Q: The target is hydroxymyristoyl-ACP dehydratase from Bacteroidaceae.

Target sequence: MLLENFYKIIHIKEREDGKQEIEIELNPGHVLYQGHFPGQPVVPGVCTLQIIKESAEQIASQPLQYVQIASSKFLSAINPLETPLLQLFIRLEKTEEHLFKLQAEGICNGKEFIKLKAVLMASKYQ

Starting minibinder: MRKIIKATKKRKEYSPEVKVLPILEELFRSEVFEPENPGGKYPFYIRSINRDKSGKIIVDYTEYELE

This is the structural model for those sequences.
């Protein structure tokens, strides 16, 4: 789903409260920004959902898929040319054998850009 | 470079039986890979995706008209 060379994970750190902190570096030169939007680069909201899912896959060490979104709020637009660094704070809790409750928040340049509550499923059950 | 000349807020609803993953794939193709539309869709930005009390998925987005 996500385009090649869109971002990279800089590091993952487990916090004392059980959340995972993930630092993301976007590629501000990615070709998709020529179309989204001309003269005003903006990270598409669905790309941030993909980054969060792939970060959760790293935490769980297995492929995952979204099977439910309770809410996803895109609170501020990200211009990758102004600041390519994102911080994610992810809580991933196994609720059943193959299901994970996902809570995620994203911070860019000191501002929250996403709040997400969702359910992921281990891809081997799809 | 083309400029944004109009922004319109819109909503799309999906019935409860529609699975989330196909919805996300549709939104990804529309938001990322189809930025231009005289024959398809205008570029847009998704503002929220929520599940309401009846179980429907509600997508609020802004559609842009380019110069």

A: Every structure and effect on binding here is a computer prediction, not a measurement.

Q: Is L21S+F44N predicted to make the binder bind better?

A: No, it stays about the same, so the starting design remains the baseline. Binder L21 only grazes target Q65 and Y66, while serine hydrogen-bonds to the Y66 backbone. Binder position 44 stays marginal, brushing target H36 but no longer F37.

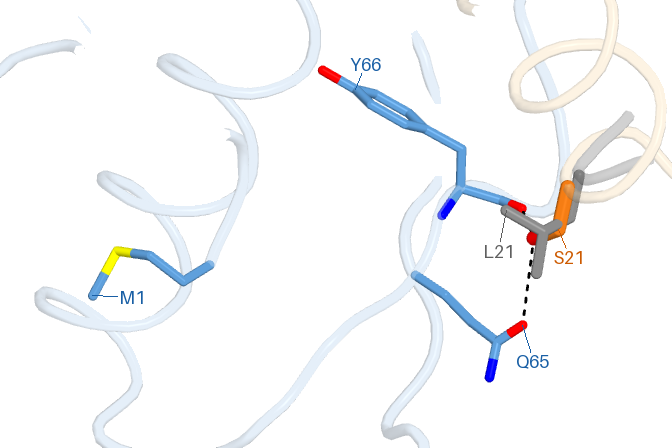
L21S beside target M1, Q65 and Y66, with the old side chain gray, the new one orange and target residues blue. The close-ups each come from a single predicted structure, whose polar contacts are dashed; the text goes by what most predictions agree on, which may be fewer bonds.

Q: Does P43F show enhanced predicted affinity?

A: Yes, and it becomes the baseline. Both side chains at this binder strand position rest against target F37. Phenylalanine probably suits that aromatic neighbor better and, unlike proline, has a backbone NH to support a strand. Nearby, binder Y45 gains a hydrogen bond to the target F74 backbone.

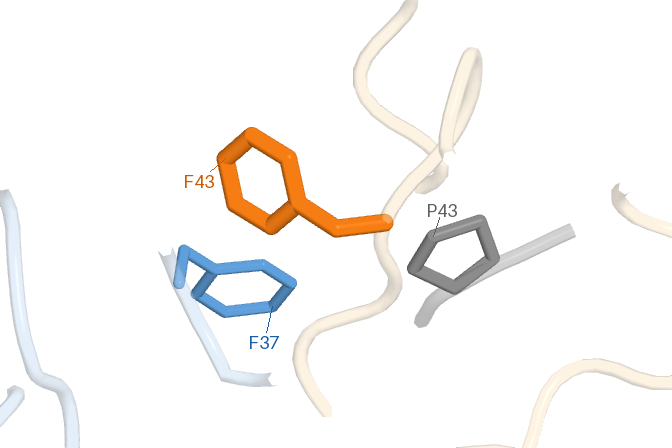
P43F beside target F37.

Q: How would you classify the predicted effect of L24I+R47M?

A: Greatly decreased binding, with no reliable placement on the target. In the baseline, binder helix residue L24 lies against target Y66 and I69, and R47 pairs backbones with target F74. Isoleucine's branching may fit the helix poorly, but the substitutions cannot be separated.

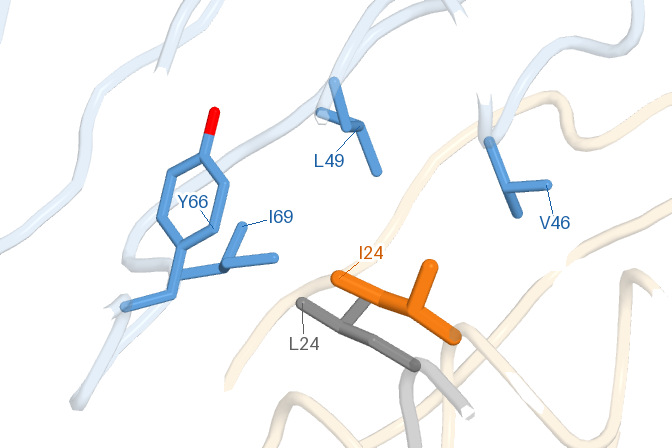
L24I among target V46, L49, Y66 and I69.

Q: What is the modelled outcome of N37E+G39K+G40S+Y45E?

A: Improved binding, making this the baseline. Binder loop positions 37 and 39 still make no lasting contact, while S40 now brushes target F37. On the strand, E45 keeps tyrosine's hydrogen bond to the target F74 backbone and lies against K73 and F74 instead of A77. Its negative charge may suit that lysine. The binder also repositions, bringing its R2 against target Q40 and its I46 into a hydrogen bond with target S72. No single substitution can take the credit.

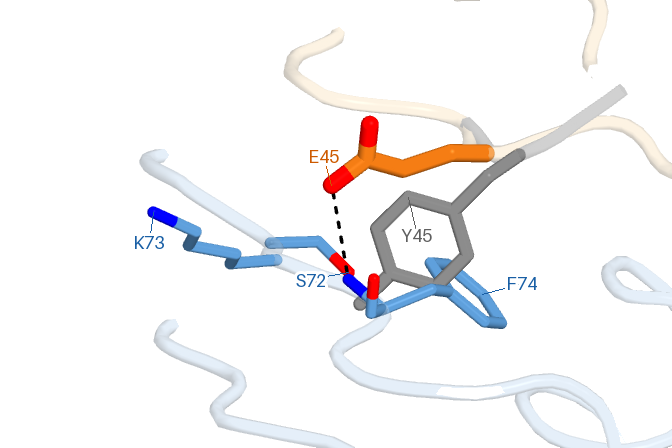
Y45E near target S72, K73 and F74, with the old binder overlaid on the new pose.

Q: Should K41M+F44H+S48Y+I49V bind better?

A: No, it is predicted to bind far worse, with no dependable pose. Baseline K41 lies against target F37 and hydrogen-bonds to Q40, a bond methionine is ill suited to replace. Binder I49 pairs backbones with target I69 and nestles against it, so valine may fall short. Binder F44 and S48 touch only lightly, though tyrosine could crowd the paired strands.

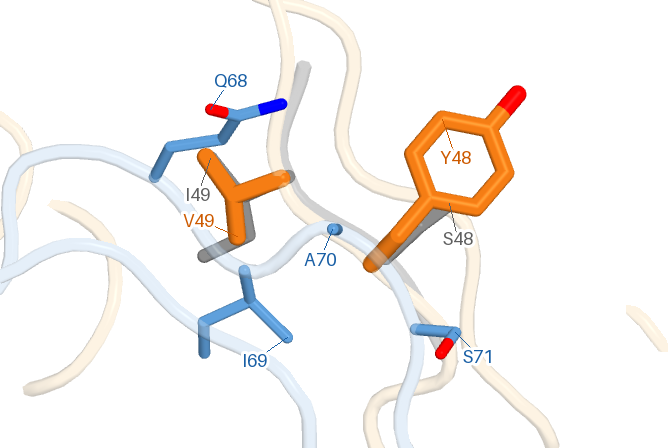
I49V and S48Y overlaid on the earlier pose, near target Q68, I69, A70 and S71.

Q: Does E31Q+S40T+L66F+E67Q enhance modelled affinity?

A: No, it is greatly diminished, and the complex becomes uncertain. Binder helix residue E31 sits against target P44 and hydrogen-bonds to the G45 backbone, where neutral glutamine may be a weaker partner. Binder L66 contacts target V42, so added bulk could also matter. Binder S40 and E67 are peripheral.

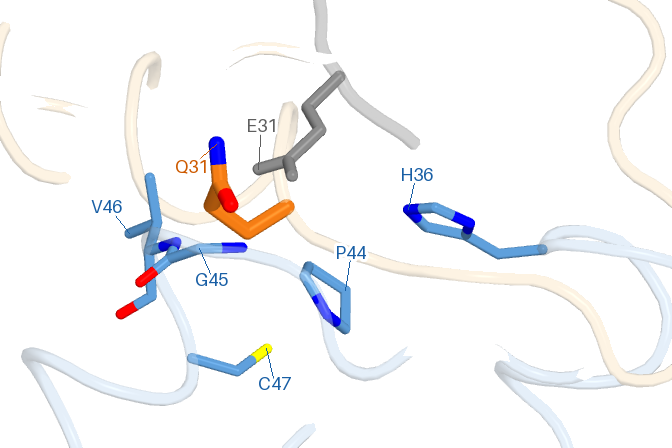
E31Q overlaid on the earlier pose, near target H36, P44, G45, V46 and C47.

Q: Where does Y42K fall for predicted binding?

A: Sharply decreased. Binder strand residue Y42 merely skims target H36 and F37, and lysine makes no lasting contact. Yet the binder moves, losing contacts from its R2 to target Q40, E45 to F74 and I46 to S72. The ring may support the binder's own shape.

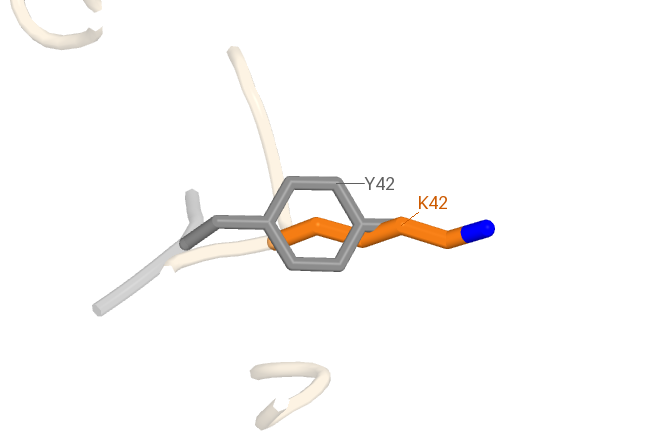
Y42K, with the old binder overlaid on the new pose and no target residue close enough to draw.

Q: What outcome is computed for S30D+E36K?

A: Severely impaired binding, with no trustworthy pose. Neither S30 in the binder's helix nor E36 in the following loop steadily touches the target, so the contacts do not explain it.

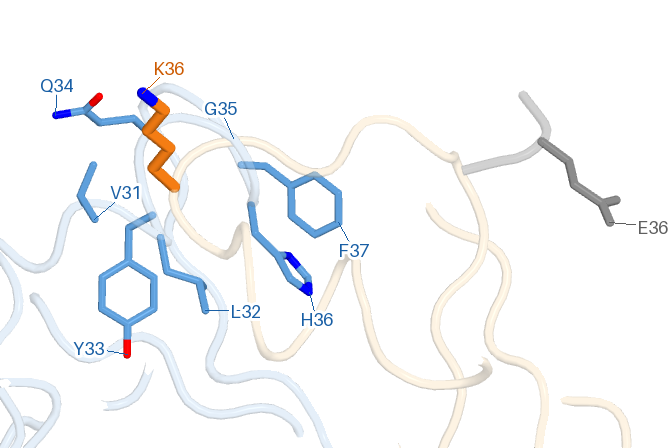
E36K overlaid on the earlier pose, near target V31 through F37.

Q: Is Y14F+S40G expected to bind better?

A: No, far worse, without a reliable placement. Binder Y14 lies off the interface in the first strand, and S40 just brushes target F37. Glycine might loosen that loop, but the contacts say little.

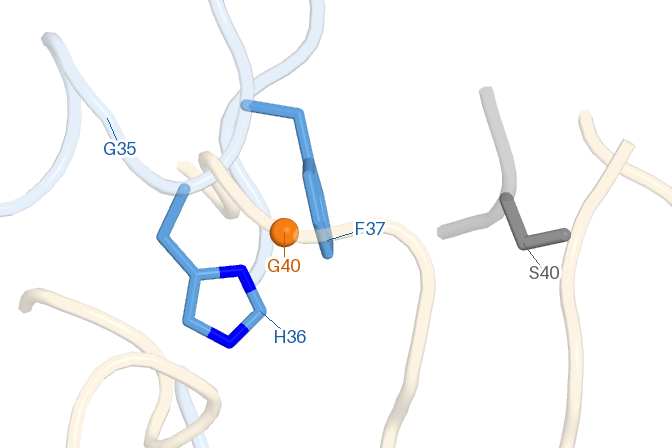
S40G overlaid on the earlier pose, near target G35, H36 and F37.

Q: Does F33L+E36K have enhanced predicted affinity?

A: Yes, greatly, and it becomes the baseline. Neither binder position, at the helix end or in the loop, holds a target contact before or after, so the effect seems indirect. Binder M1 gains contact with target Q40 and binder E31 with H36, while binder L24 leaves target Y66 and F28 leaves V46. E36K fared badly alongside S30D, so its partner matters, but neither substitution is isolated.

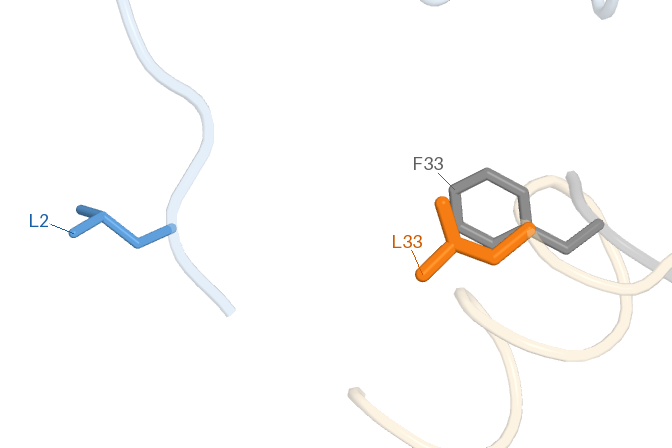
F33L near target L2.

Q: How does E25L+F44S classify in the predictions?

A: Binding is greatly decreased, with no dependable pose. Binder helix residue E25 lies against target M1 and hydrogen-bonds to its backbone, which leucine's side chain cannot do. Binder F44 only grazes target G45, though it may support the binder's fold.

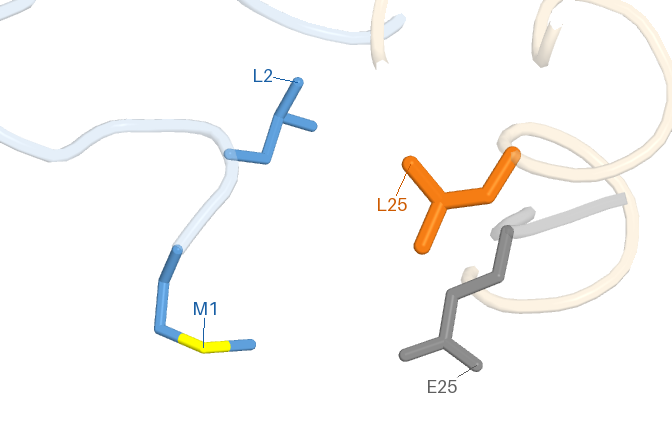
E25L near target M1 and L2.

Q: How would you characterise modelled binding for N50E?

A: Severely impaired. Binder strand residue N50 hydrogen-bonds to target Q68. Glutamate instead contacts target S71 and forms a salt bridge with K73, while the binder moves and its M1 and R2 lose target Q40. The new charge pair apparently favors a poorer overall arrangement.

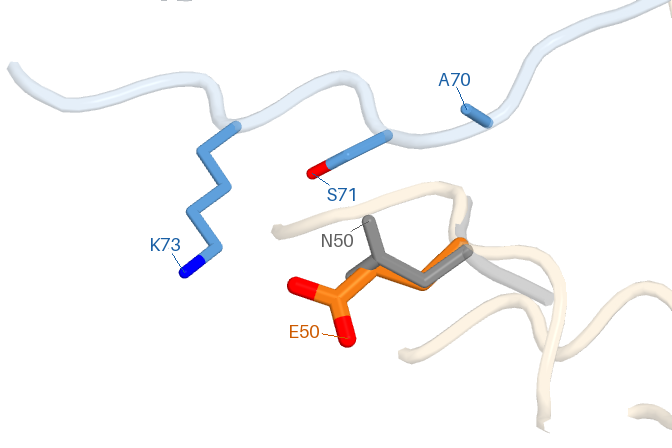
N50E near target A70, S71 and K73, with the old binder overlaid on the new pose.

Q: Is M1S+L21Y+S40N+E45L predicted to bind better?

A: No, far worse. Binder M1 lies against target Q40 and A77, whereas the short serine only skims P38. Binder Y21 settles against target Q65, N40 loses serine's light contacts, and L45 meets target F37 and V42 instead of F74. The repositioned binder also loses hydrogen bonds from its R2 to target Q40 and E31 to H36, which the new nonpolar contacts apparently cannot offset.

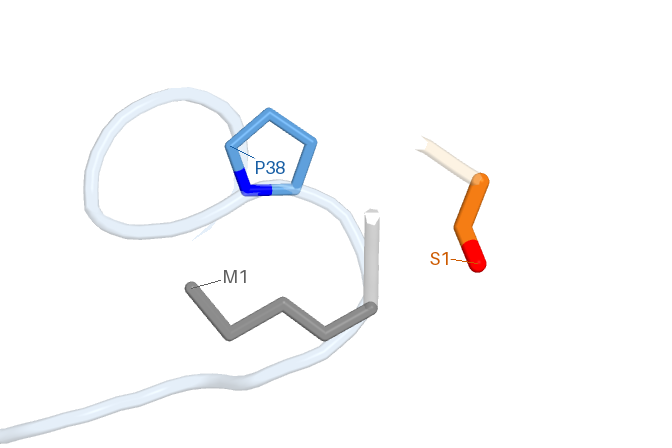
M1S near target P38, with the old binder overlaid on the new pose.

Q: Is computed affinity enhanced by F43L+S48N?

A: No, it is greatly diminished, and the placement is uncertain. Binder F43 rests against target H36, F37 and V42, a patch leucine may cover less well than a flat ring. Binder S48 lightly touches target I69, A70 and S72, and asparagine there could also contribute.

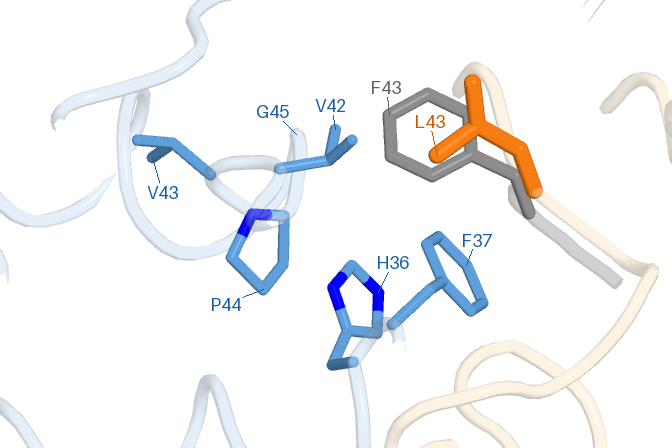
F43L overlaid on the earlier pose, near target H36, F37 and V42 through G45.

Q: How would you class the predicted effect of F28M+K41L+F44H+L66F?

A: Greatly decreased binding, with no reliable pose. Binder helix residue F28 sits among target M1, L32 and C47, where flexible methionine may fit less firmly. Binder L66 now contacts target F37, while K41 and F44 touch only lightly. Any of these substitutions could be responsible.

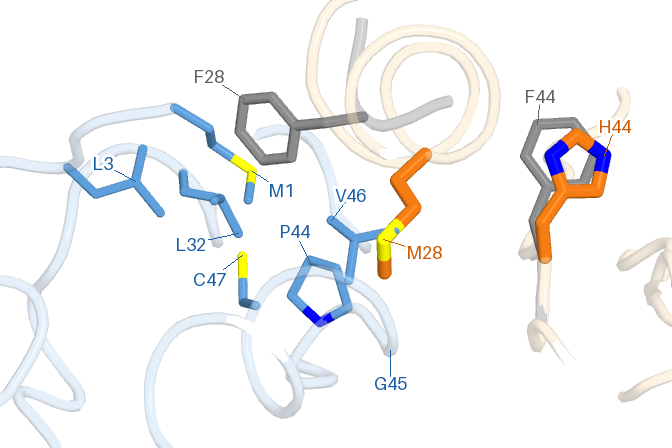
F28M and F44H overlaid on the earlier pose, near target M1, L32, G45 and C47.

Q: What is the expected outcome of L21S+E45Y?

A: Severely impaired binding. Binder position 21 stays marginal, while restoring tyrosine at 45 trades target F74 for V42. The binder moves, and its M1 and R2 lose target Q40. L21S accompanied little change earlier, which points toward E45Y, though that was on a different baseline.

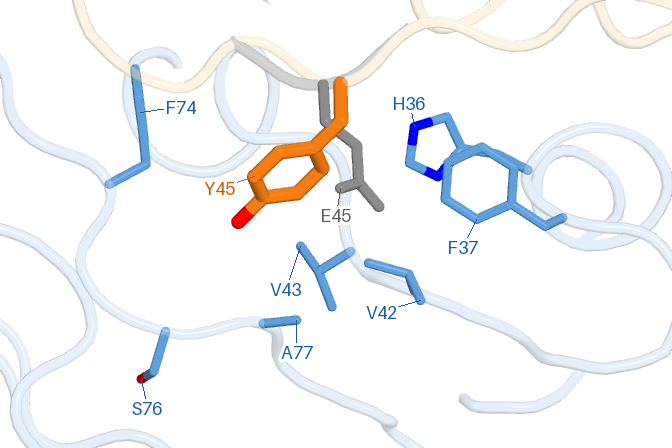
E45Y near target F37, V42 and F74, with the old binder overlaid on the new pose.

Q: Should F28I+E31Q+R47H+S48E bind better?

A: No, the prediction is far worse, with no trustworthy placement. Together these alter binder F28's nonpolar contacts, E31's hydrogen bond to target H36, R47's backbone pairing with target S72, and the adjacent S48. The cause cannot be singled out.

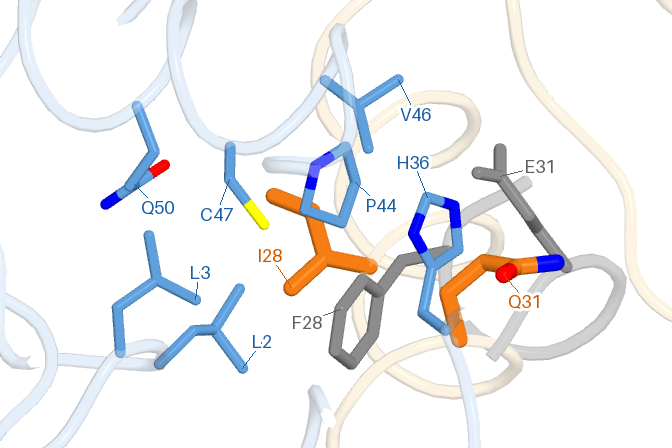
F28I and E31Q near target L3, H36, P44, V46 and C47.

Q: Does F28Y+F43K show enhanced predicted affinity?

A: No, it is greatly diminished. Binder Y28 keeps target L32 and C47 but exchanges M1 for V46. Binder K43 loses phenylalanine's contacts with target H36, F37 and V42. Putting a charge by that largely nonpolar patch is the likelier cause, though it is not isolated.

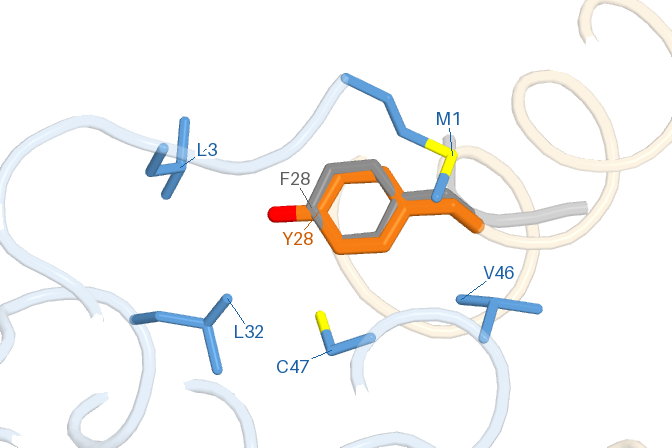
F28Y among target M1, L3, L32, V46 and C47.

Q: Which design is best overall?

A: The one carrying F33L+E36K+N37E+G39K+G40S+P43F+Y45E. It is predicted to bind far better than the start, with a confidently modelled interface.

Final sequence: MRKIIKATKKRKEYSPEVKVLPILEELFRSEVLEPKEPKSKYFFEIRSINRDKSGKIIVDYTEYELE

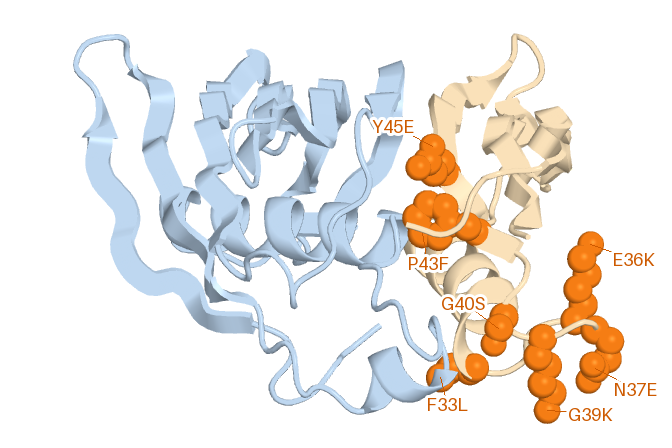
The final complex, with the target pale blue, the binder pale orange and side chains that differ from the start as orange spheres.

Q: What does this target want from a binder?

A: The predictions favor a strand paired along the target's edge, with binder I46 and R47 bonding to target S72 and I49 to I69. Binder position 43 favors an aromatic ring against target H36, F37 and V42, and position 50 favors neutral asparagine facing target Q68 over glutamate. Y42 is worth keeping despite its light contact.

Other preferences are less certain because they come from combined substitutions or contacts alone. The binder's helix offers nonpolar V20 to target Y66 and V67, and F28 and V32 around target L32, while its E25 and E31 hydrogen-bond to target M1 and H36. Binder E45 lies against target F74, L66 against F37, and M1 and R2 against Q40.

The predictions argue against lysine in place of the binder's aromatics at 42 and 43, bulkier residues at 48, and new contacts that pull the binder away from target Q40. They also warn against assuming that positions off the interface are free to change.